The target is a PqqD family protein from Pseudonocardia.

Target sequence: MLSVQPKIVEGLDLNELDDGMVVFSESTDTVHHLNHTAAVVLQFCDGTHDADAIAGFVAAAFGLADPPVGATKDCLEALNRQGLVS

Starting nanobody, numbered sequentially along the chain: QVQLVESGGGLVQAGDSLRVSCAGSGFTFSEYTLGWFRQAPGKEREFVASIDDDGRTYYADSVRGRFTISRDNAESMMYLQMNSLKPEDTAVYYCAAWDGKYSDPFLGTSRVYWGQGTQVTVSS

Folding the sequences together gives this model.
């Protein structure tokens, strides 16, 4: 279940790319290819920010006038479904 | 059935170069992202490098500038050229393949297919 302040699951191998991220999970033998938005969202999932705060960070990272709250919440749900955040 | 077979591992001295190879069969080689992972004694397997189907390459920070990944789709081969080797590079090196396609707008998740591994040992 997704926490109000999402946190990256322990034990993941995070590898930043120019346009996203590759995440390896040894426990499930899976690789996750994150686009640039998901990579930014994941990097702020340290257990201290709620979705609205993360949306603000996304807006700052991409130069957006308004925080993309809906898209950020959708992204957090996708990350949670794949076991990357809790 | 996807099959990946590594070769070229061995014992070298610090500062030496070594090239490891991976032969793929049982899949359309050109459509997959290919990569190298390594596992040192007592540690979890970690990402080293990857090359996607467009030929874009990615490297872990610990090997950037020293290692070069490449692929030859016509021969179904992938290579890792390892220069300026350090004792810290000692590990079993695994060839890996996965489908790099996205399954939703934000990310794609794929099972990794593995080779059996090839030992690289770097003595000081």
């Amino acid at each position: 279940m997704l926490s109000v302040q999402p946190k990256i699951v322990e034990g993941l191998d995070l590898n930043e790319l120019d346009d996203g991220m590759v995440v390896f999970s040894e426990s499930t033998d899976t690789v996750h290819h994150l686009n640039h938005t998901a990579a930014v969202v994941l990097q702020f999932c340290d257990g201290t920010h709620d979705a609205d705060a993360i949306a603000g960070f996304v807006a700052a990272a991409f130069g957006l006038a308004d925080p993309p709250v809906g898209a950020t919440k959708d992204c957090l749900e996708a990350l949670n479904r794949q076991g990357l955040v809790s | 059935q996807v099959q990946l077979v590594e070769s070229g591992g061995g014992l070298v001295q610090a500062g030496d170069s070594l090239r490891v190879s991976c032969a793929g069969s049982g899949f359309t080689f050109s459509e997959y992202t290919l990569g190298w992972f390594r596992q040192a004694p007592g540690k979890e397997r970690e990402f080293v490098a990857s090359i996607d189907d467009d030929g874009r390459t990615y490297y872990a920070d610990s090997v950037r500038g020293r290692f070069t990944i490449s692929r030859d789709n016509a021969e179904s081969m992938m290579y890792l050229q390892m220069n300026s080797l350090k004792p810290e590079d000692t590990a079993v090196y695994y060839c890996a393949a996965w489908d790099g396609k996205y399954s939703d707008p934000f990310l794609g998740t794929s099972r990794v297919y593995w080779g059996q591994g090839t030992q690289v040992t770097v003595s000081s």

Every structure and outcome here is a computed prediction, and no binding has been measured.

## Mutant 1

The binder's Arg111, in CDR3, only grazes target Asp29 and Thr30. What does p.Arg111Lys do?

Predicted binding is about the same, and the starting design remains the parent. Lysine hydrogen-bonds to the target's Thr28 backbone and, like binder Val112, now rests against Asp29. One long, positive side chain apparently substitutes for another.

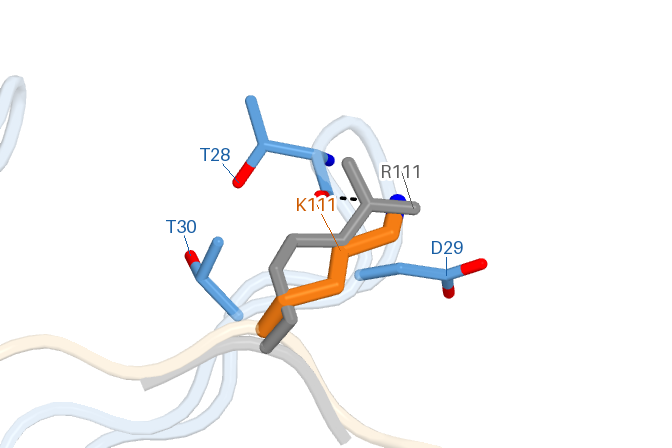
Position 111 in p.Arg111Lys near target Thr28, Asp29 and Thr30, with the old side chain gray, the new orange and the target blue. The close-ups each come from a single predicted structure, whose polar contacts are dashed; a bond that most other predictions lack is treated as absent in the text.

## Mutant 2

Also in CDR3, Leu107 nestles among target Leu34, Ala78, Leu79 and Gln82. How does p.Leu107Gly fare?

It ranks far worse, and the model cannot place it reliably. Removing the side chain probably empties a largely hydrophobic pocket and loosens the loop.

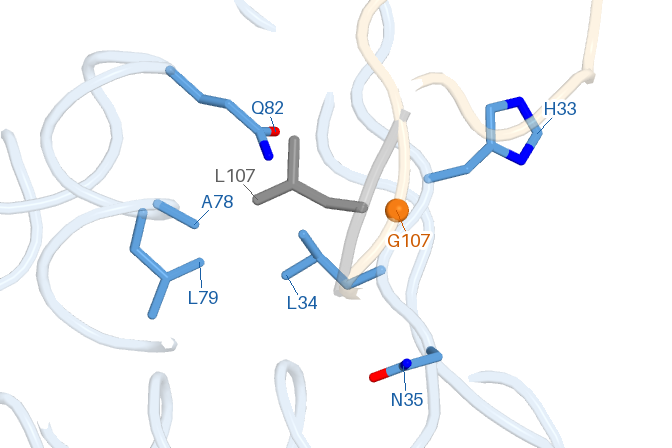
The p.Leu107Gly swap near target Leu34, Ala78, Leu79 and Gln82.

## Mutant 3

The binder's Thr109 lies against target Thr30 and His32 and hydrogen-bonds to His32 and Gln82. What happens when it changes along with the pocket leucine, in p.Leu107Val + p.Thr109Val?

Predicted binding is much weaker, with no dependable structure. Valine has less reach than leucine and lacks threonine's hydroxyl, so either swap could be responsible.

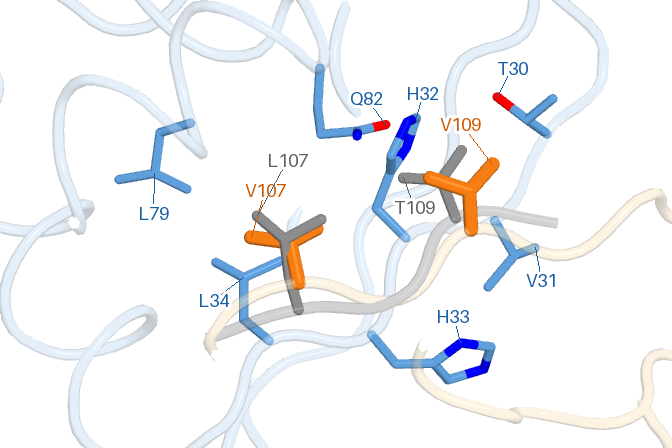
The p.Leu107Val + p.Thr109Val swaps near target Thr30, His32, Leu34, Leu79 and Gln82.

## Mutant 4

Gly108 in CDR3 pairs backbone to backbone with target His33, while Arg111 skims Asp29 and Thr30. What follows from p.Gly108Ile + p.Arg111Lys?

By the model, this mutant is far less likely to bind, and its placement is uncertain. Since Lys111 alone is neutral, suspicion falls on isoleucine, which may crowd the backbone pairing or disfavor a conformation that glycine allows.

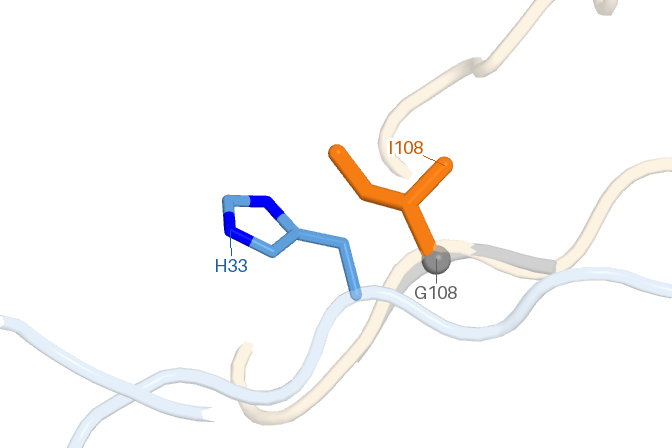
The p.Gly108Ile swap beside target His33.

## Mutant 5

CDR3's Trp98 leans on target Val31 and hydrogen-bonds to His33, and Thr109 bonds to His32 and Gln82. How does p.Trp98Ile + p.Thr109Tyr compare?

The pair ranks much worse and yields no trustworthy complex. Isoleucine loses the indole's hydrogen bond and tyrosine may be too large, but their effects cannot be separated.

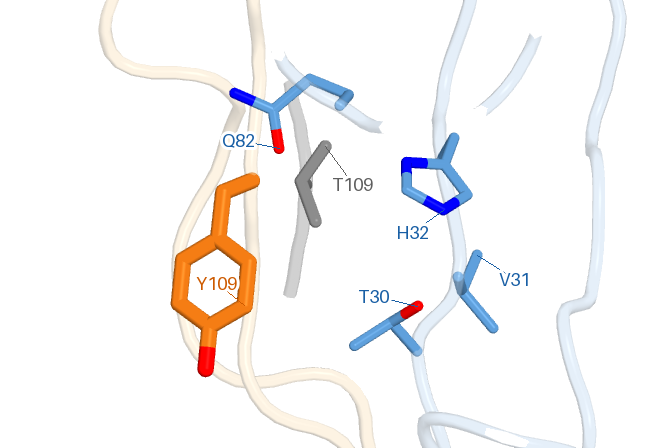
The p.Thr109Tyr swap, overlaid on the parent's pose, near target Thr30, Val31, His32 and Gln82.

## Mutant 6

Asp104 in CDR3 has only glancing contact with target Ala78 and Arg81. What is the effect of p.Asp104Phe?

Predicted binding becomes far weaker, and no reliable arrangement emerges. Such light contacts do not explain this. Aspartate may help shape the loop or complement Arg81's positive charge.

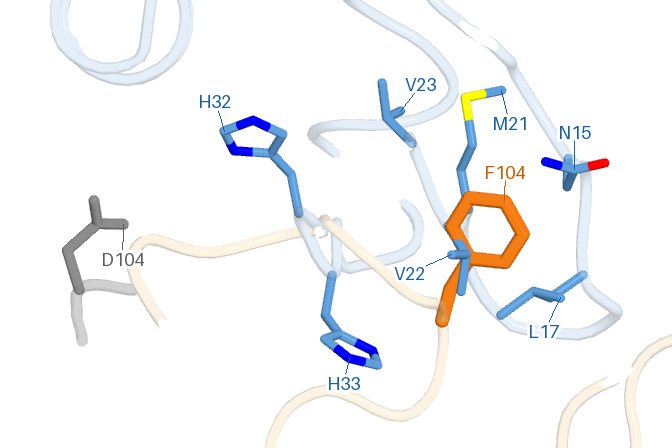
The p.Asp104Phe swap, overlaid on the parent's pose, with target Asn15, Leu17, Val22, His32 and His33.

## Mutant 7

Val112 in CDR3 touches target Thr30 and Val31 and forms a backbone hydrogen bond with Asp29. Where does p.Val112Leu rank?

It ranks worse than the parent. Leucine keeps those contacts and reaches target Phe24, but binder Leu107 loses touch with Leu79. In this background, the extra bulk may shift the loop.

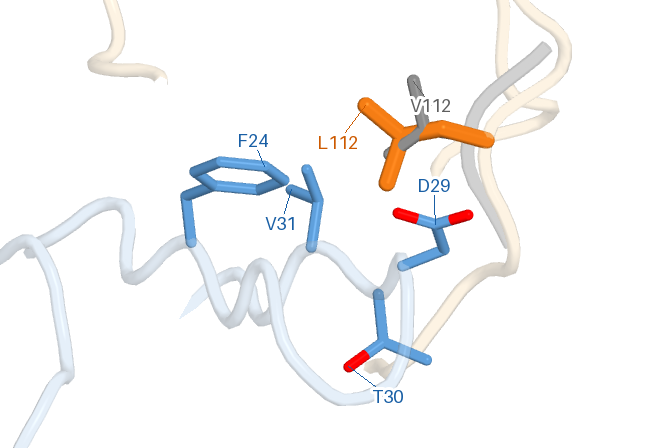
The p.Val112Leu swap among target Phe24, Asp29, Thr30 and Val31.

## Mutant 8

With the same valine against target Thr30 and Val31, what does p.Val112Asn do?

The model finds it much less likely to bind and cannot settle on a pose. A polar amide probably suits the nonpolar surface around target Val31 poorly.

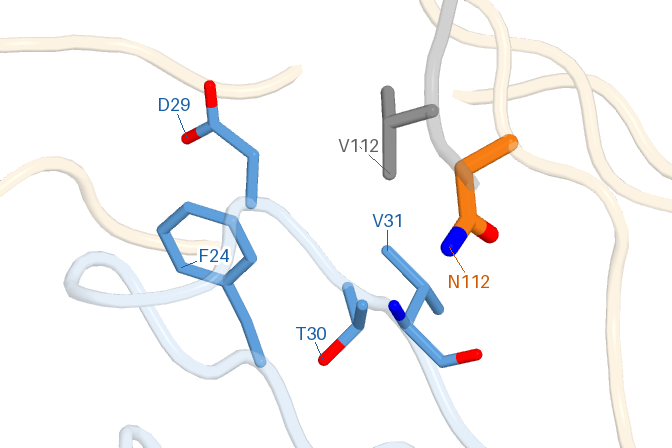
The p.Val112Asn swap among target Phe24, Asp29, Thr30 and Val31.

## Mutant 9

Gly100 in CDR3 just brushes target His33. How does p.Gly100Lys fare?

Predicted binding is stronger, and this mutant becomes the parent. Lysine lies against His33, although binder Tyr102 gives up its packing with target Leu34 and Asn35. The long side chain plausibly covers a surface that glycine leaves exposed.

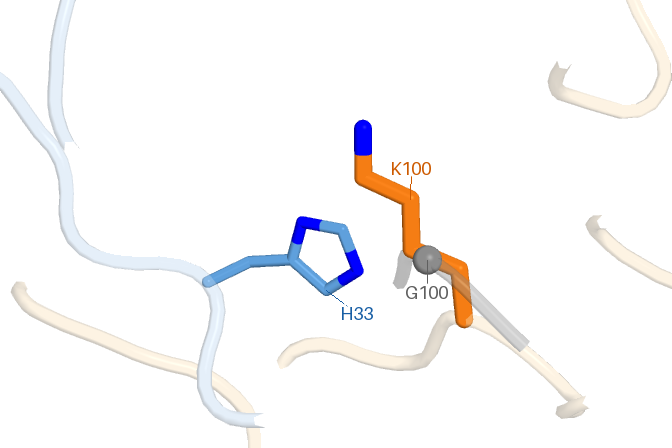
The p.Gly100Lys swap beside target His33.

## Mutant 10

The parent's Thr109 contacts target Thr30, His32 and Gln82, hydrogen-bonding to the latter two. What comes of p.Thr109Ser?

The ranking hardly moves, so threonine stays. Serine keeps both hydrogen bonds but packs only against His32, suggesting that the methyl group matters little while the hydroxyl remains.

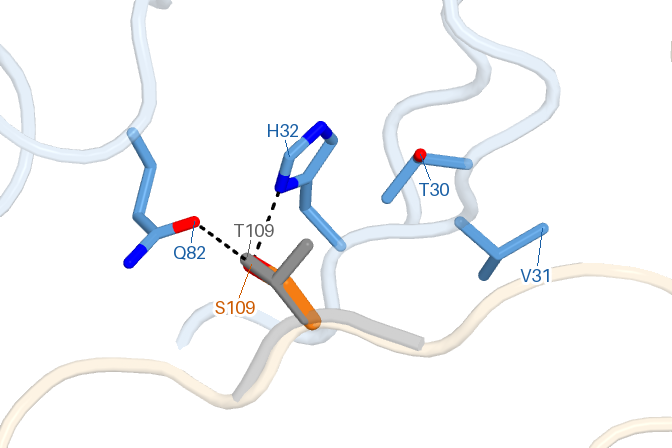
The p.Thr109Ser swap near target Thr30, Val31, His32 and Gln82.

## Mutant 11

In the Lys100 parent, Arg111 grazes target Asp29 and Thr30, and Val112 sits against Asp29, Thr30 and Val31. What does p.Arg111Lys + p.Val112Leu do?

It ranks better, and both swaps join Lys100 in the new parent. Lys111 packs against target Thr30, while Leu112 adds Phe24 to valine's contacts. Neither swap helps the starting design alone, so the gain may depend on their pairing, on Lys100, or on both.

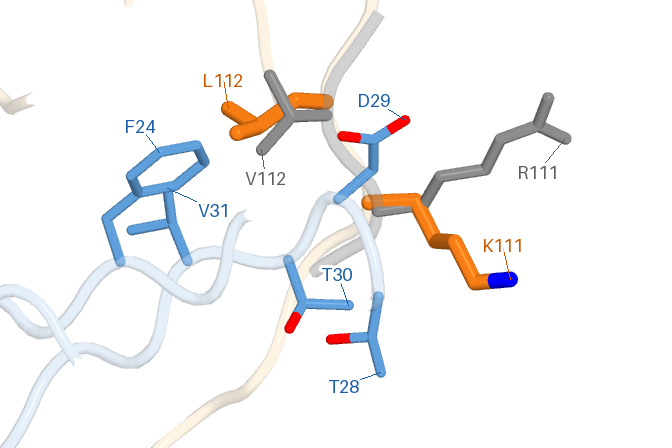
The p.Arg111Lys + p.Val112Leu swaps near target Phe24, Asp29, Thr30 and Val31.

## Mutant 12

CDR3's Phe106 rests on target Thr37, Asp74 and Cys75, its backbone bonded to Asn35. How does p.Phe106Met compare?

Predicted binding is much weaker. Methionine keeps the backbone bond but packs only against Asn35 and Cys75. Binder Lys111 also slips off Thr30, and Leu112 off Asp29. A flexible chain seems a poor replacement for a flat ring against these helices.

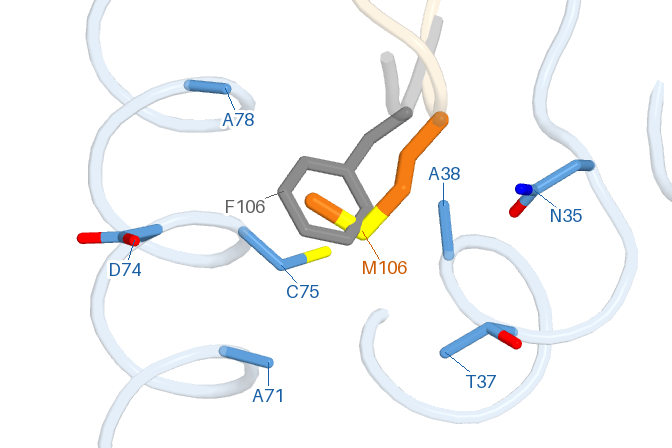
The p.Phe106Met swap near target Asn35, Thr37, Asp74 and Cys75.

## Mutant 13

Phe106 meets the target's helices, and Leu112 meets its Phe24, Asp29, Thr30 and Val31. What happens with p.Phe106Gly + p.Leu112Asn?

This mutant ranks far worse, with no credible placement. Both swaps remove hydrophobic bulk. Asn112 is already damaging in the starting design, so glycine's share is unknown.

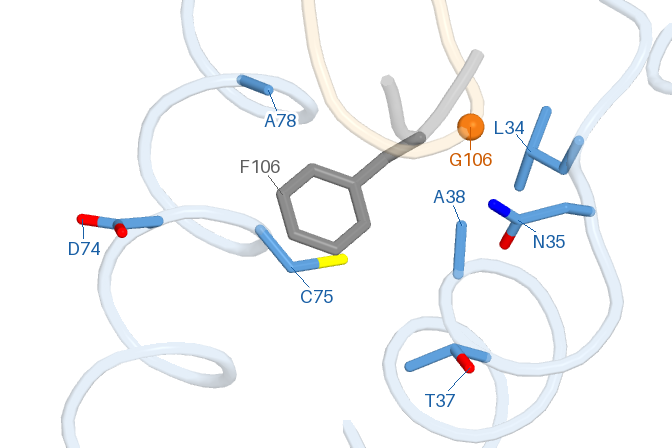
The p.Phe106Gly swap near target Asn35, Thr37, Asp74 and Cys75.

## Mutant 14

Trp98 now packs against target Val31 and His33, still hydrogen-bonding to the histidine, and Thr109 bonds to His32 and Gln82. What about p.Trp98Arg + p.Thr109Val?

Binding is far less likely, by the model, and the complex is poorly defined. Losing the broad ring, the hydroxyl or both could account for it.

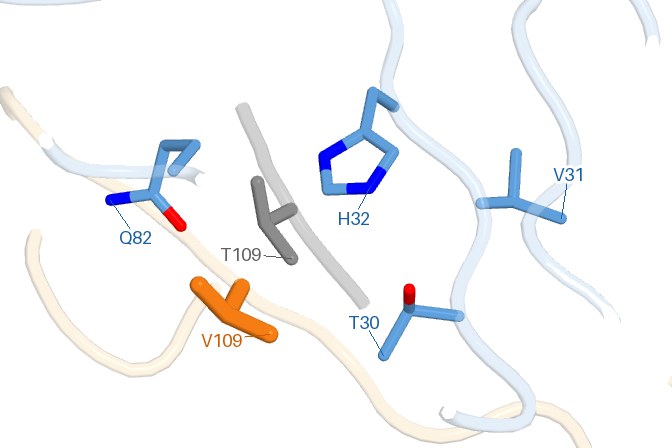
The p.Thr109Val swap, overlaid on the parent's pose, near target Thr30, Val31, His32 and Gln82.

## Mutant 15

In CDR2, Arg56 forms a salt bridge with target Asp19. What is the effect of p.Arg56Gln?

Predicted binding is essentially unchanged, and the parent is kept. Glutamine finds no lasting partner, while the binder's framework Arg45 gains packing with target Glu26. The bridge may contribute little because water competes for exposed charges.

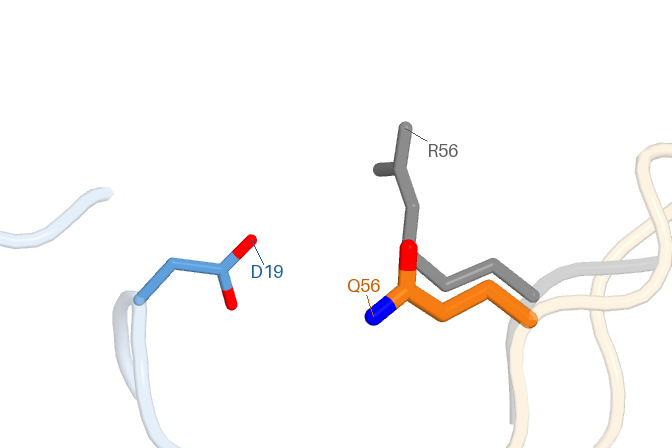
The p.Arg56Gln swap near target Asp19.

## Mutant 16

The parent's Lys111 lies along target Thr30. How does p.Lys111Asn fare?

It ranks much worse. Asparagine only skims target Thr28, Asp29 and Thr30, and binder Leu112 loses its packing with Asp29. Since arginine also serves here, length or positive charge near Asp29 probably matters.

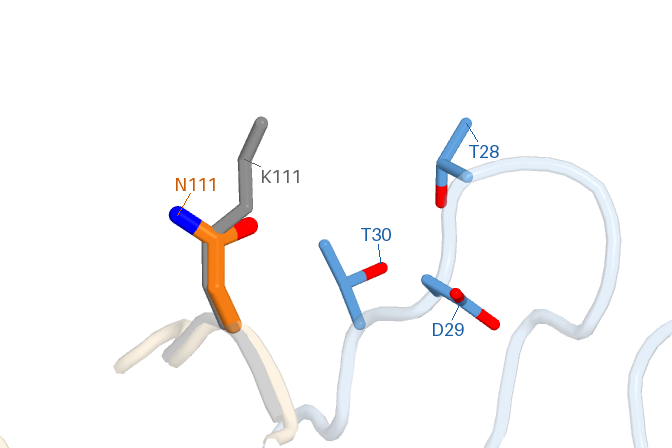
The p.Lys111Asn swap near target Thr28, Asp29 and Thr30.

## Mutant 17

Phe106 presents its ring to target Thr37, Asp74 and Cys75. What does p.Phe106Tyr do?

The ranking is about level, and phenylalanine stays. Tyrosine retains every contact and adds a hydrogen bond to the target's Ala71 backbone. That bond may merely repay the cost of taking the hydroxyl out of water.

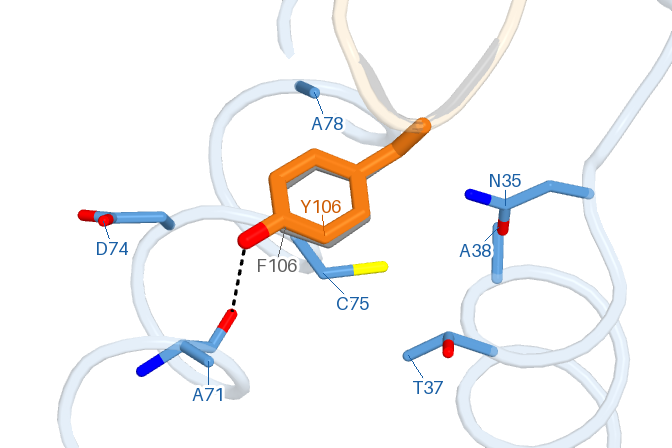
The p.Phe106Tyr swap near target Thr37, Ala71, Asp74 and Cys75.

## Mutant 18

Leu112 sits among target Phe24, Asp29, Thr30 and Val31. Where does p.Leu112Phe rank?

Far worse, and the model offers no convincing pose. The rigid ring is probably too large for a site that accommodates valine or leucine.

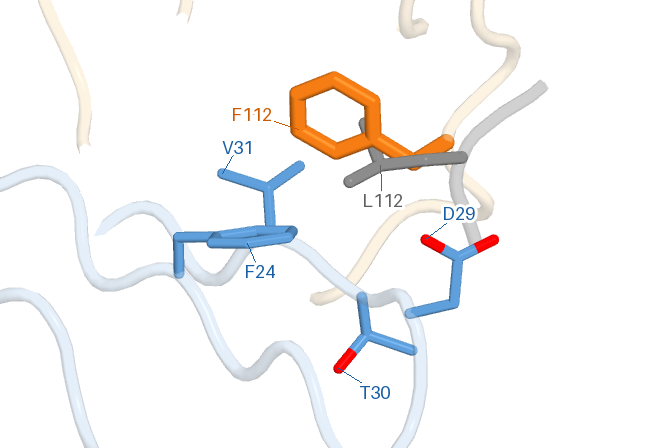
The p.Leu112Phe swap among target Phe24, Asp29, Thr30 and Val31.

## What the target asks of a binder

The best design carries p.Gly100Lys + p.Arg111Lys + p.Val112Leu. It ranks far better than the start, and its predicted interface is moderately confident.

Final sequence: QVQLVESGGGLVQAGDSLRVSCAGSGFTFSEYTLGWFRQAPGKEREFVASIDDDGRTYYADSVRGRFTISRDNAESMMYLQMNSLKPEDTAVYYCAAWDKKYSDPFLGTSKLYWGQGTQVTVSS

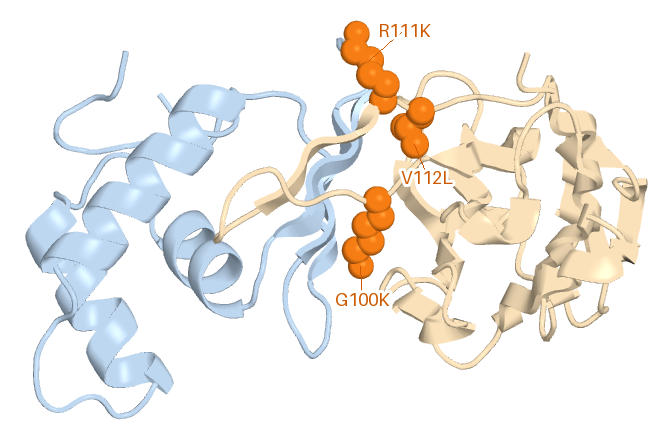
The final complex, with the target pale blue, the binder pale orange and the changed side chains as orange spheres.

The predictions favor a CDR3 that runs along the target from Asp29 to Asn35, held by backbone hydrogen bonds from binder positions 106, 108, 110 and 112. They favor an aromatic ring at 106, leucine in the pocket at 107 and glycine at 108. Threonine or serine suits 109, bonding to target His32 and Gln82.

Lysine at binder position 100 helps, and 111 prefers a long, positive side chain. Position 112 takes a medium aliphatic residue, with leucine favored only alongside both lysines. Asp104, which ends up in a salt bridge with target Arg81, is worth keeping. So is Trp98, though it is never changed alone, whereas Arg56 appears replaceable.

The predictions argue against emptying the pocket at 107, removing the ring at 106, adding bulk at 104 or 108, placing a short, neutral residue at 111, or putting a polar or aromatic side chain at 112.